# Mutational analysis of a nanobody designed against a Thermosporothrix CdiI domain protein

Target, a CdiI immunity protein domain-containing protein from Thermosporothrix (possibly a single domain): MDIVLDTVCTFDKVVNQFLAEYCEIGEDLRITDDELFHEFRQYWLQVTHDDHYPALLGQFRVYLTEHGYRSSSGKHPEWYGLTLRKR

Starting nanobody: QVQLQESGGGLVQAGGSLRLSCAASGSIGDSDIAGWYRQAPGKQREFVAISRSGSRFYAGSVKGRFTISRDNAKNTVYLQMNSLEPEDTAVYYCNVLDAFDEYWGQGTQVTVSA

The predicted pose of the binder on its target:
């Protein structure tokens, strides 16, 4: 129980930081799943140094879905409502 | 730690309006994501609306009927709900996401009768 709660808290905090620092929200914004996860995975590795976190992509997608970001289906899914901040 | 308290829920007839308020115990910054989610009995919690720095994003089912707004001086987030439908019946939760933490309110019941 405690291990699961700690893992969820750590994952949620890193995702929250990623959204705050690397993303912007908006009605007409979208980004491909591939591009978004590429940036998230790089961020995850940079801040946690953990390249063995189980089902990282799947958990990231669940988090986004639970927070209102919907993805399209198909070979190249896109997320609506967010994109990466310009560099 | 920020605490959130929703108010303004109740029973309303279809076609009616309600305004929900979410009072925060601490400051809500312009860069914080503030939003509303809802959960109907037996269903998963679903997104309603979020805002950040003047940008807004709505679920398709509420776009054009609901308006999210905020008053940072009062640390309060609002949801104006117009043209309510029975399918809008749910417990509505306030949510604030800062750079490190996510905060949820306890919810306020909205019931829309036919």
């Amino acid at each position: 129980m405690d291990i699961v709660l700690d893992t969820v808290c750590t994952f949620d905090k890193v995702v929250n930081q990623f959204l705050a620092e690397y993303c912007e929200i908006g009605e007409d914004l979208r980004i491909t799943d591939d591009e978004l996860f590429h940036e998230f995975r790089q961020y995850w590795l940079q801040v946690t140094h953990d390249d063995h976190y189980p089902a990282l992509l799947g958990q990231f997608r669940v988090y986004l879905t639970e927070h209102g970001y919907r993805s399209s289906s198909g070979k190249h899914p896109e997320w609506y409502g967010l994109t990466l901040r310009k560099r | 730690q920020v605490q959130l308290q929703e108010s303004g829920g109740g029973l309303v007839q279809a076609g009616g309006s309600l305004r929900l308020s979410c009072a925060a115990s601490g400051s809500i910054g312009d860069s914080d994501i503030a939003g509303w989610y809802r959960q109907a009995p037996g269903k998963q919690r679903e997104f309603v609306a979020i805002s950040r720095s003047g940008s807004r994003f709505y679920a398709g089912s509420v776009k054009g009927r609901f308006t999210i707004s905020r008053d940072n001086a009062k640390n309060t987030v609002y949801l104006q709900m117009n043209s309510l439908e029975p399918e809008d019946t749910a417990v509505y939760y306030c949510n604030v996401l800062d750079a490190f933490d996510e905060y949820w309110g306890q919810g306020t019941q909205v019931t829309v009768s036919a």

The target site spans a helix carrying Lys13, Asn16, Gln17 and Ala20, a strand and loop from Cys23 to Glu27, and a patch around His67 and Tyr69. The nanobody meets it with its CDR2 and CDR3 loops and several framework residues. Numbering is sequential along each chain and follows no antibody scheme.

All structures and binding outcomes are computational estimates, and none has been measured. Each mutant is built from and compared with the working design, the best sequence so far. Mutations always refer to the nanobody.

## 1. F57R

Phe57 in CDR2 rests against target Glu27, Tyr69 and Gly81. With arginine here, computed binding goes down. No reliable pose emerges, but a possible charge pair with Glu27 seems a poor substitute for hydrophobic packing.

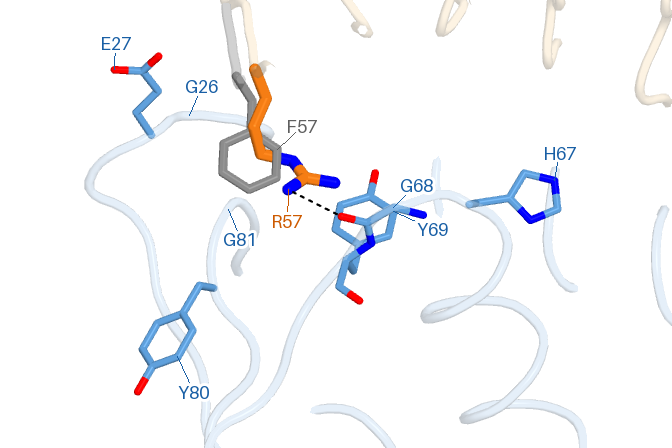
F57R near target Glu27, Tyr69 and Gly81, with the old side chain gray, the new one orange and target residues blue. These views use one predicted model apiece and draw its polar contacts as dashes; only those that persist from model to model count as bonds in the text.

## 2. D101G

Asp101 in CDR3 forms a salt bridge with target Lys13. Glycine is predicted to diminish binding. The complex cannot be modelled confidently, plausibly because the charge pair is gone and the loop is more flexible.

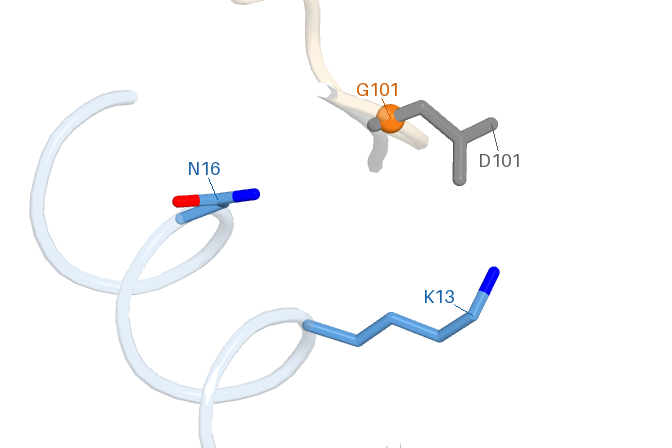
D101G overlaid on the working design's pose, beside target Lys13 and Asn16.

## 3. S55V

Ser55 in CDR2 only grazes target Ile25. The valine mutant is inferior by the score. Its placement is uncertain, and so faint an original contact does not explain the loss.

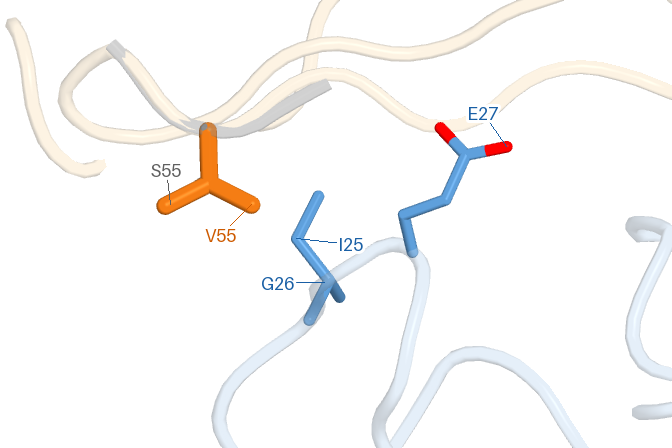
S55V superposed on the working design, with target Ile25, Gly26 and Glu27.

## 4. R52N

Arg52 in CDR2 hydrogen-bonds to the backbone of target Ala20 and Cys23 and lies against Ala20 and Ile25, close to the target's like-charged Arg85. Predicted affinity falls with asparagine, and no dependable pose is found. The shorter side chain removes the repulsion but probably cannot reach those backbone groups.

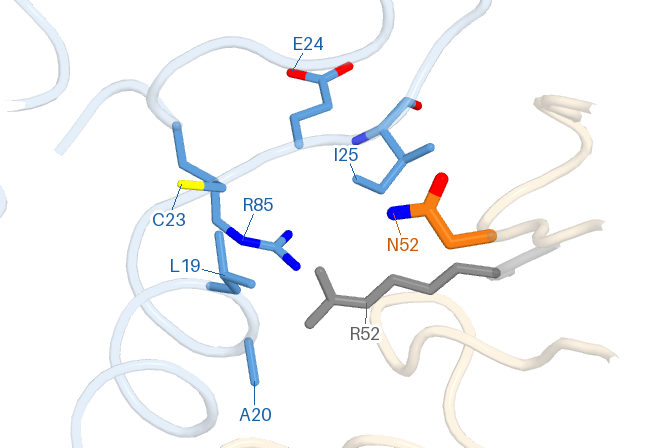
R52N among target Ala20, Cys23, Ile25 and Arg85.

## 5. A99P

Ala99 in CDR3 brushes target Lys13, Asn16, Gln17 and Ala20. The proline mutant is predicted to bind more weakly. Its contacts are unresolved, but proline restricts the backbone and lacks an amide hydrogen, either of which could hinder the loop's approach to the helix.

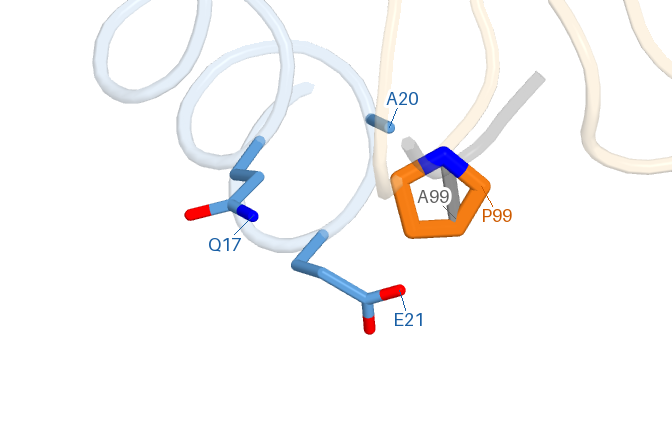
A99P beside target Gln17, Ala20 and Glu21.

## 6. R52E

This mutation reverses the charge of Arg52, which bonds to the target backbone near Arg85. Computed binding goes down, leaving no trustworthy pose. Glutamate might attract Arg85, but it cannot donate hydrogen bonds to backbone carbonyls, which appears to matter more.

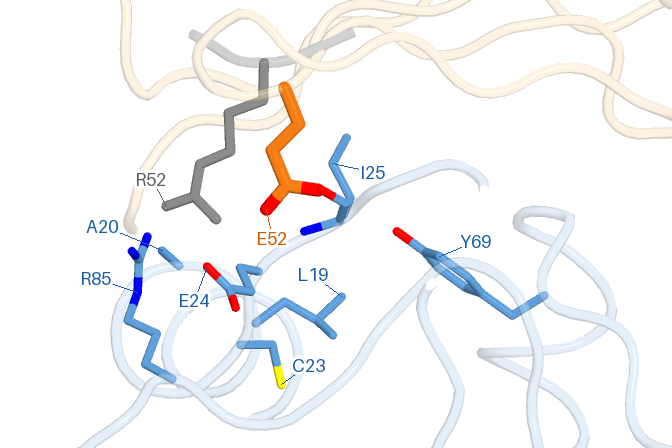
R52E overlaid on the working design's pose, with target Ala20, Cys23 and Arg85.

## 7. R52E+L97S

The same charge reversal is paired with serine in place of CDR3 Leu97, which touches target Asn16. Predicted affinity falls, so the starting sequence remains the working design. The binding mode is undefined, and because R52E is unfavorable alone, the effect of serine is unclear.

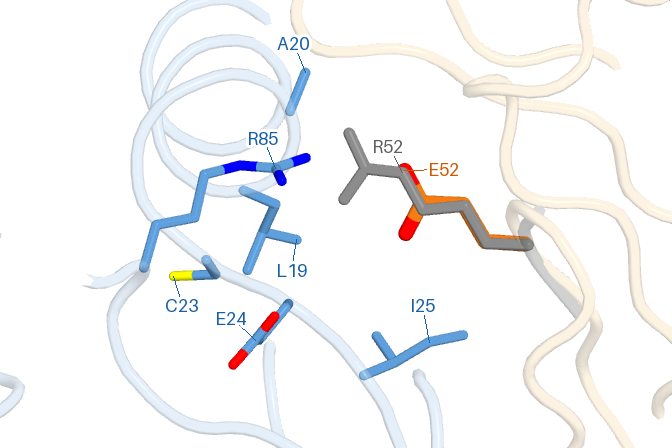
R52E from the double mutant, superposed on the working design near target Ala20, Cys23 and Arg85.

## 8. R56K+L97I

Arg56 in CDR2 makes marginal contact with target Gly26 and Glu27, while Leu97 leans on target Asn16. This mutant is predicted to bind more tightly and becomes the working design.

Lys56 forms a backbone-to-backbone hydrogen bond with target Glu27, and Ile97 keeps the Asn16 contact, although nanobody Arg52 loses its hold on target Ala20. These conservative mutations may let the loops settle better, but neither can be credited alone.

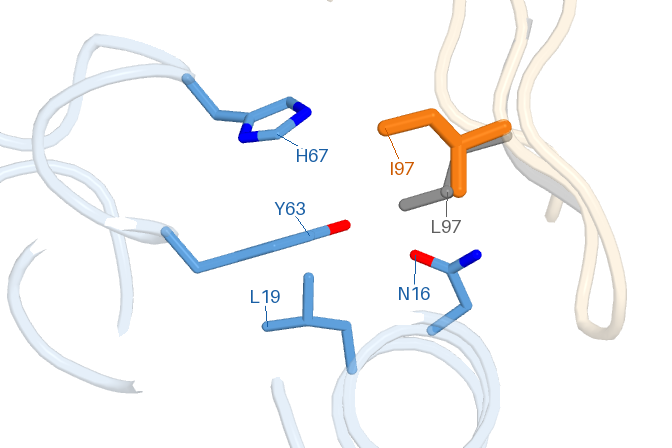
L97I with target Asn16, Leu19, Tyr63 and His67.

## 9. I97S+D98Y

Ile97 sits against target Asn16, which nanobody Asp98 only skims. Changing both sends computed binding sharply down. No credible pose remains; lost nonpolar packing at 97, added bulk at 98, or both could be responsible.

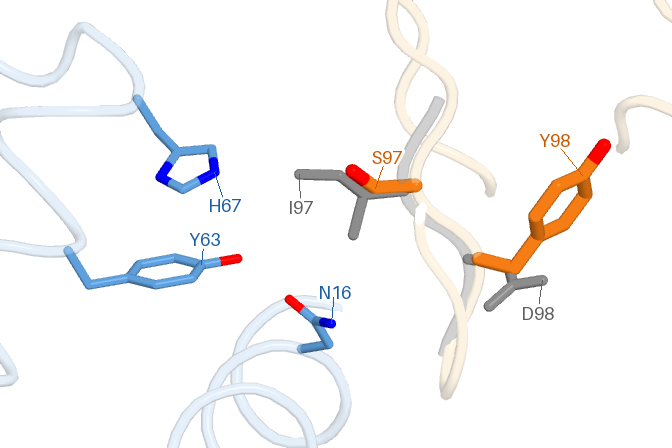
I97S+D98Y overlaid on the working design's pose, near target Asn16, Tyr63 and His67.

## 10. A99G

Glycine removes the methyl group of Ala99, a residue in light contact with the target helix from Lys13 to Ala20. Predicted affinity rises, and the mutation is carried forward. Gly99 makes a main-chain hydrogen bond to the backbone of target Gln17, suggesting that a smaller, more flexible residue lets CDR3 fit the helix more closely.

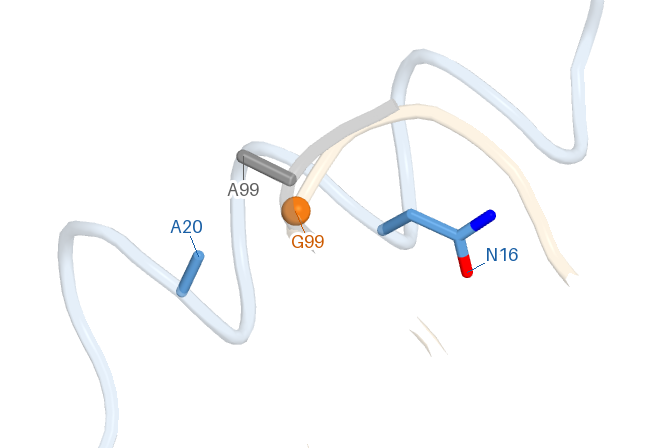
A99G beside target Asn16 and Ala20.

## 11. F57L

Phe57 now contacts target Glu27, Tyr69, Tyr80 and Gly81. With leucine, computed binding is essentially unchanged, and the working design keeps phenylalanine.

Leu57 covers similar ground, trading target Tyr80 for Gly26. Nanobody Arg52 regains target Ala20, while the Lys56 bond and Lys63 packing with target Glu27 disappear, as does Phe47 packing on target His67. Another sizeable hydrophobic residue apparently serves, with gains and losses roughly cancelling.

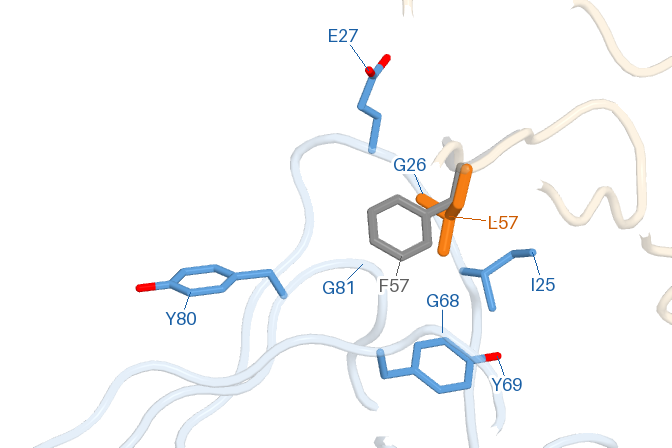
F57L among target Gly26, Glu27, Tyr69, Tyr80 and Gly81.

## 12. R52N+A59L

In the working design, Arg52 bonds to the backbone of target Leu19 and Cys23 and touches Ile25; Ala59 has no consistent target contact. The double mutant is far inferior by the score and cannot be placed reliably. Losing the arginine probably contributes, as in mutant 4, while the role of Leu59 is unknown.

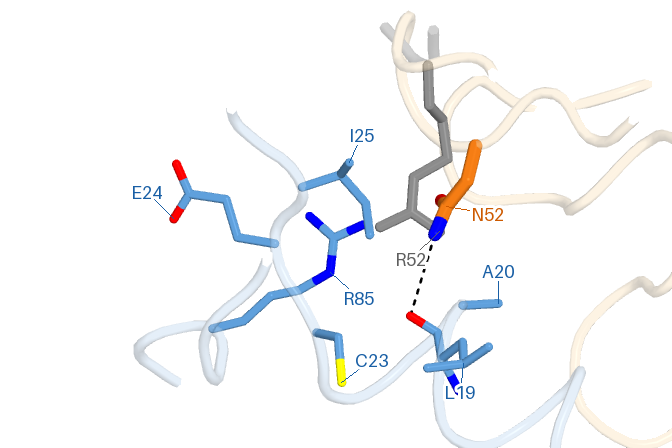
R52N with target Leu19, Cys23, Ile25 and Arg85.

## 13. I33S+G99S

Ile33 in CDR1 packs against target Ile25, and Gly99 bonds to the backbone of target Gln17. Together, the serines are predicted to diminish binding greatly.

Ser99 keeps the backbone bond, but Ser33 makes no lasting contact. Nanobody Ile50 and Phe57 also lose target Tyr69, and nanobody Phe47 loses target His67. A loosened hydrophobic patch is a plausible cause, though either mutation could contribute.

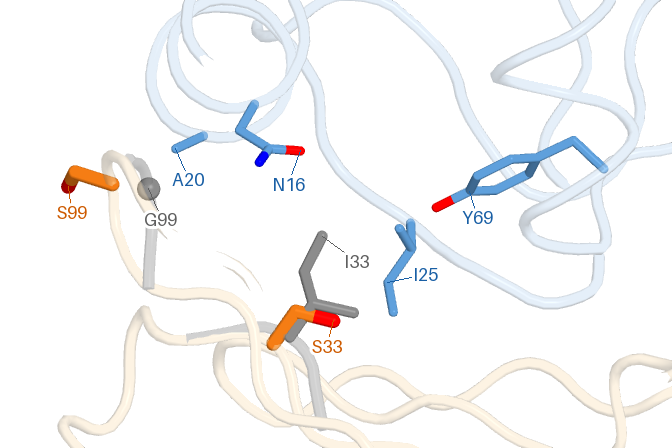
I33S+G99S with target Asn16, Ala20, Ile25 and Tyr69.

## 14. I50V+F57S

Ile50 in CDR2 contacts target Ile25 and Tyr69, and Phe57 covers target Glu27, Tyr69, Tyr80 and Gly81. Predicted affinity falls steeply when both shrink. There is no convincing pose, probably because too much nonpolar surface is withdrawn from around Tyr69.

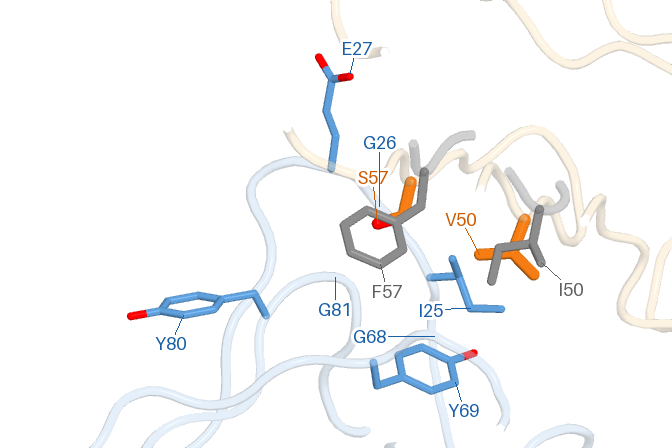
I50V+F57S near target Ile25, Glu27, Tyr69 and Tyr80.

## 15. F57L+I97L

Leucine replaces both Phe57, which lies on the target's Tyr69 patch, and Ile97, which touches target Asn16. This mutant is predicted to bind more weakly.

Both leucines still reach those surfaces, and nanobody Arg52 and Asp101 gain hydrogen bonds to target Ala20 and Asn16, respectively. However, the backbone bonds from Lys56 to target Glu27 and from Gly99 to target Gln17 vanish. Since F57L alone is neutral, isoleucine seems preferable at 97 in this setting, perhaps because its branching steadies CDR3.

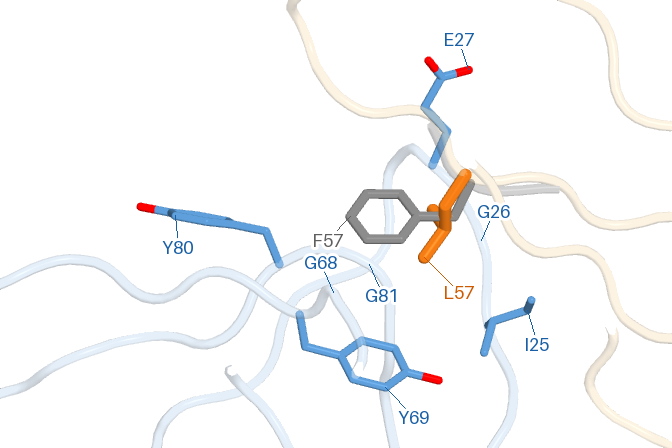
F57L in the double mutant, beside target Gly26, Glu27, Tyr69 and Gly81.

## 16. K56L

Lys56 meets target Glu27 through a hydrogen bond between their backbones. With leucine, computed binding goes down markedly. The bond persists, so the contacts do not account for the result. One possibility is that a positive charge, which the original arginine also supplies, helps near acidic Glu27.

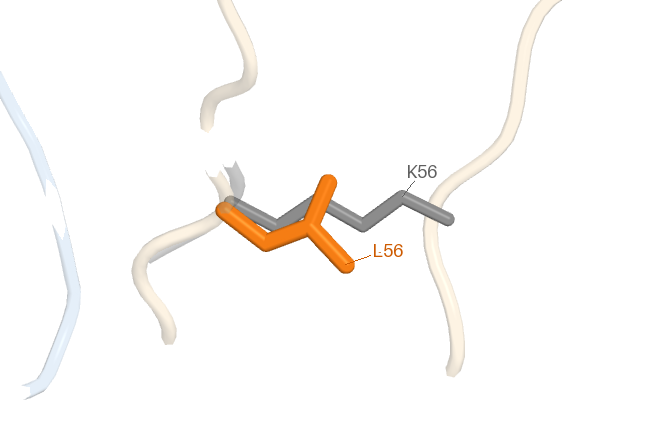
K56L, with no target residue near enough to be drawn.

## 17. G99T

Threonine adds a branched side chain at Gly99, the backbone partner of target Gln17. The mutation is predicted to diminish binding severely. Thr99 presses against Gln17 without the hydrogen bond, and nanobody Phe47 loses contact with target His67. The added bulk probably holds the loop's backbone away from the helix.

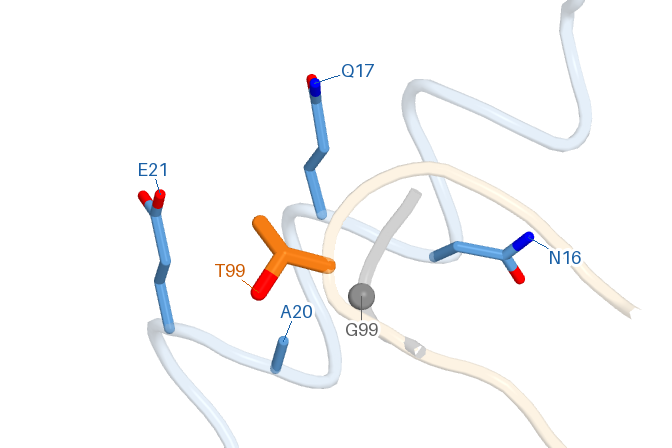
G99T beside target Asn16, Gln17, Ala20 and Glu21.

## 18. Y58G+I97Y

Tyr58 in CDR2 uses its backbone to hydrogen-bond with target Glu27, and Ile97 abuts target Asn16. Predicted affinity falls by a wide margin, and the pose is indeterminate. Glycine may slacken CDR2 and tyrosine may crowd the helix, but the effects cannot be separated.

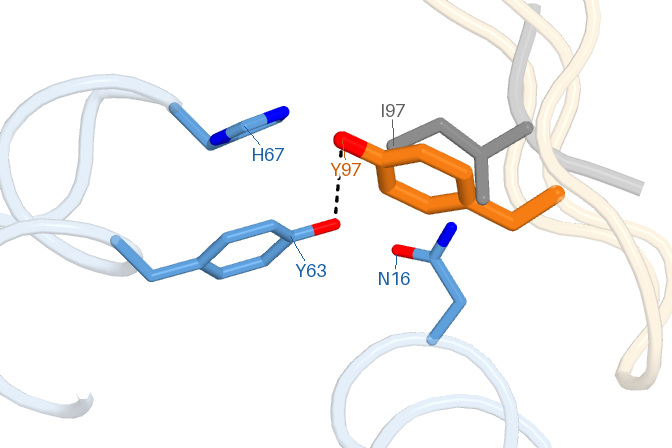
I97Y with target Asn16, Tyr63 and His67.

## 19. S31N

Ser31 in CDR1 has no stable contact with the target. Asparagine is predicted to boost binding and joins the working design.

Asn31 hydrogen-bonds to target Arg85 and the backbone of target Ala20, while nanobody Ile33 gains contact with target Leu19. The longer amide side chain, both donor and acceptor, probably spans a gap that serine cannot.

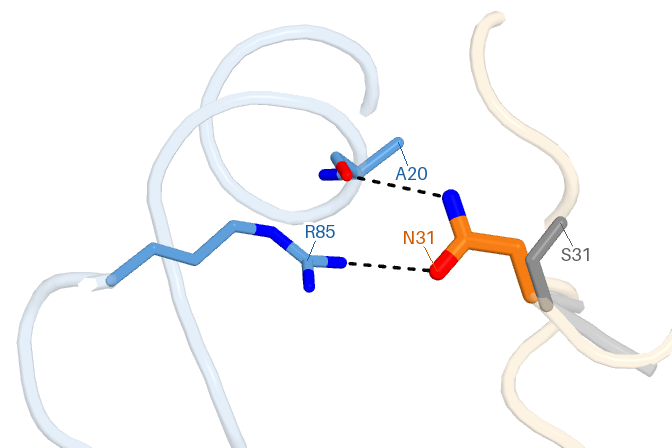
S31N with target Ala20 and Arg85.

## Final design and interface preferences

The best design is mutant 19, which carries S31N+R56K+L97I+A99G. It is predicted to bind far more tightly than the starting nanobody, and its interface is modelled with moderate confidence.

Final nanobody: QVQLQESGGGLVQAGGSLRLSCAASGSIGDNDIAGWYRQAPGKQREFVAISRSGSKFYAGSVKGRFTISRDNAKNTVYLQMNSLEPEDTAVYYCNVIDGFDEYWGQGTQVTVSA

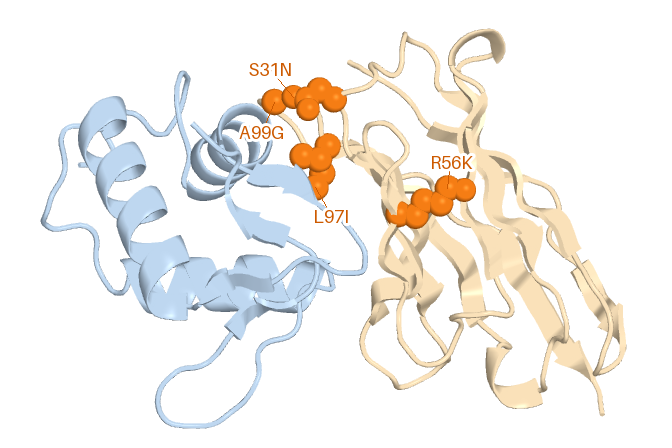
The final complex, with the target pale blue, the nanobody pale orange and side chains that differ from the start as orange spheres.

The predictions favor hydrophobic cover for target Ile25 and Tyr69, supplied by nanobody Ile33, Ile50 and Phe57, with leucine tolerated at 57. Alongside, nanobody Tyr37, Phe47 and Glu102 surround target His67, although none is tested by mutation.

Around this patch, they favor hydrogen bonds to the target backbone: from a long donor, arginine, at nanobody position 52, an amide at 31, and the main chain at 56 and 99. Against the target helix, the preferred residues are glycine at 99 and isoleucine at 97. Charges are best kept complementary, with Asp101 facing target Lys13, and Lys56 and Lys63 near target Glu27.

The predictions argue against shortening Arg52 or reversing its charge, removing the acid at 101, and placing valine at 55, leucine at 56, arginine at 57, or proline or threonine at 99. Serine in place of a hydrophobic contact at 33, 57 or 97 also looks unfavorable, though that evidence comes only from double mutants.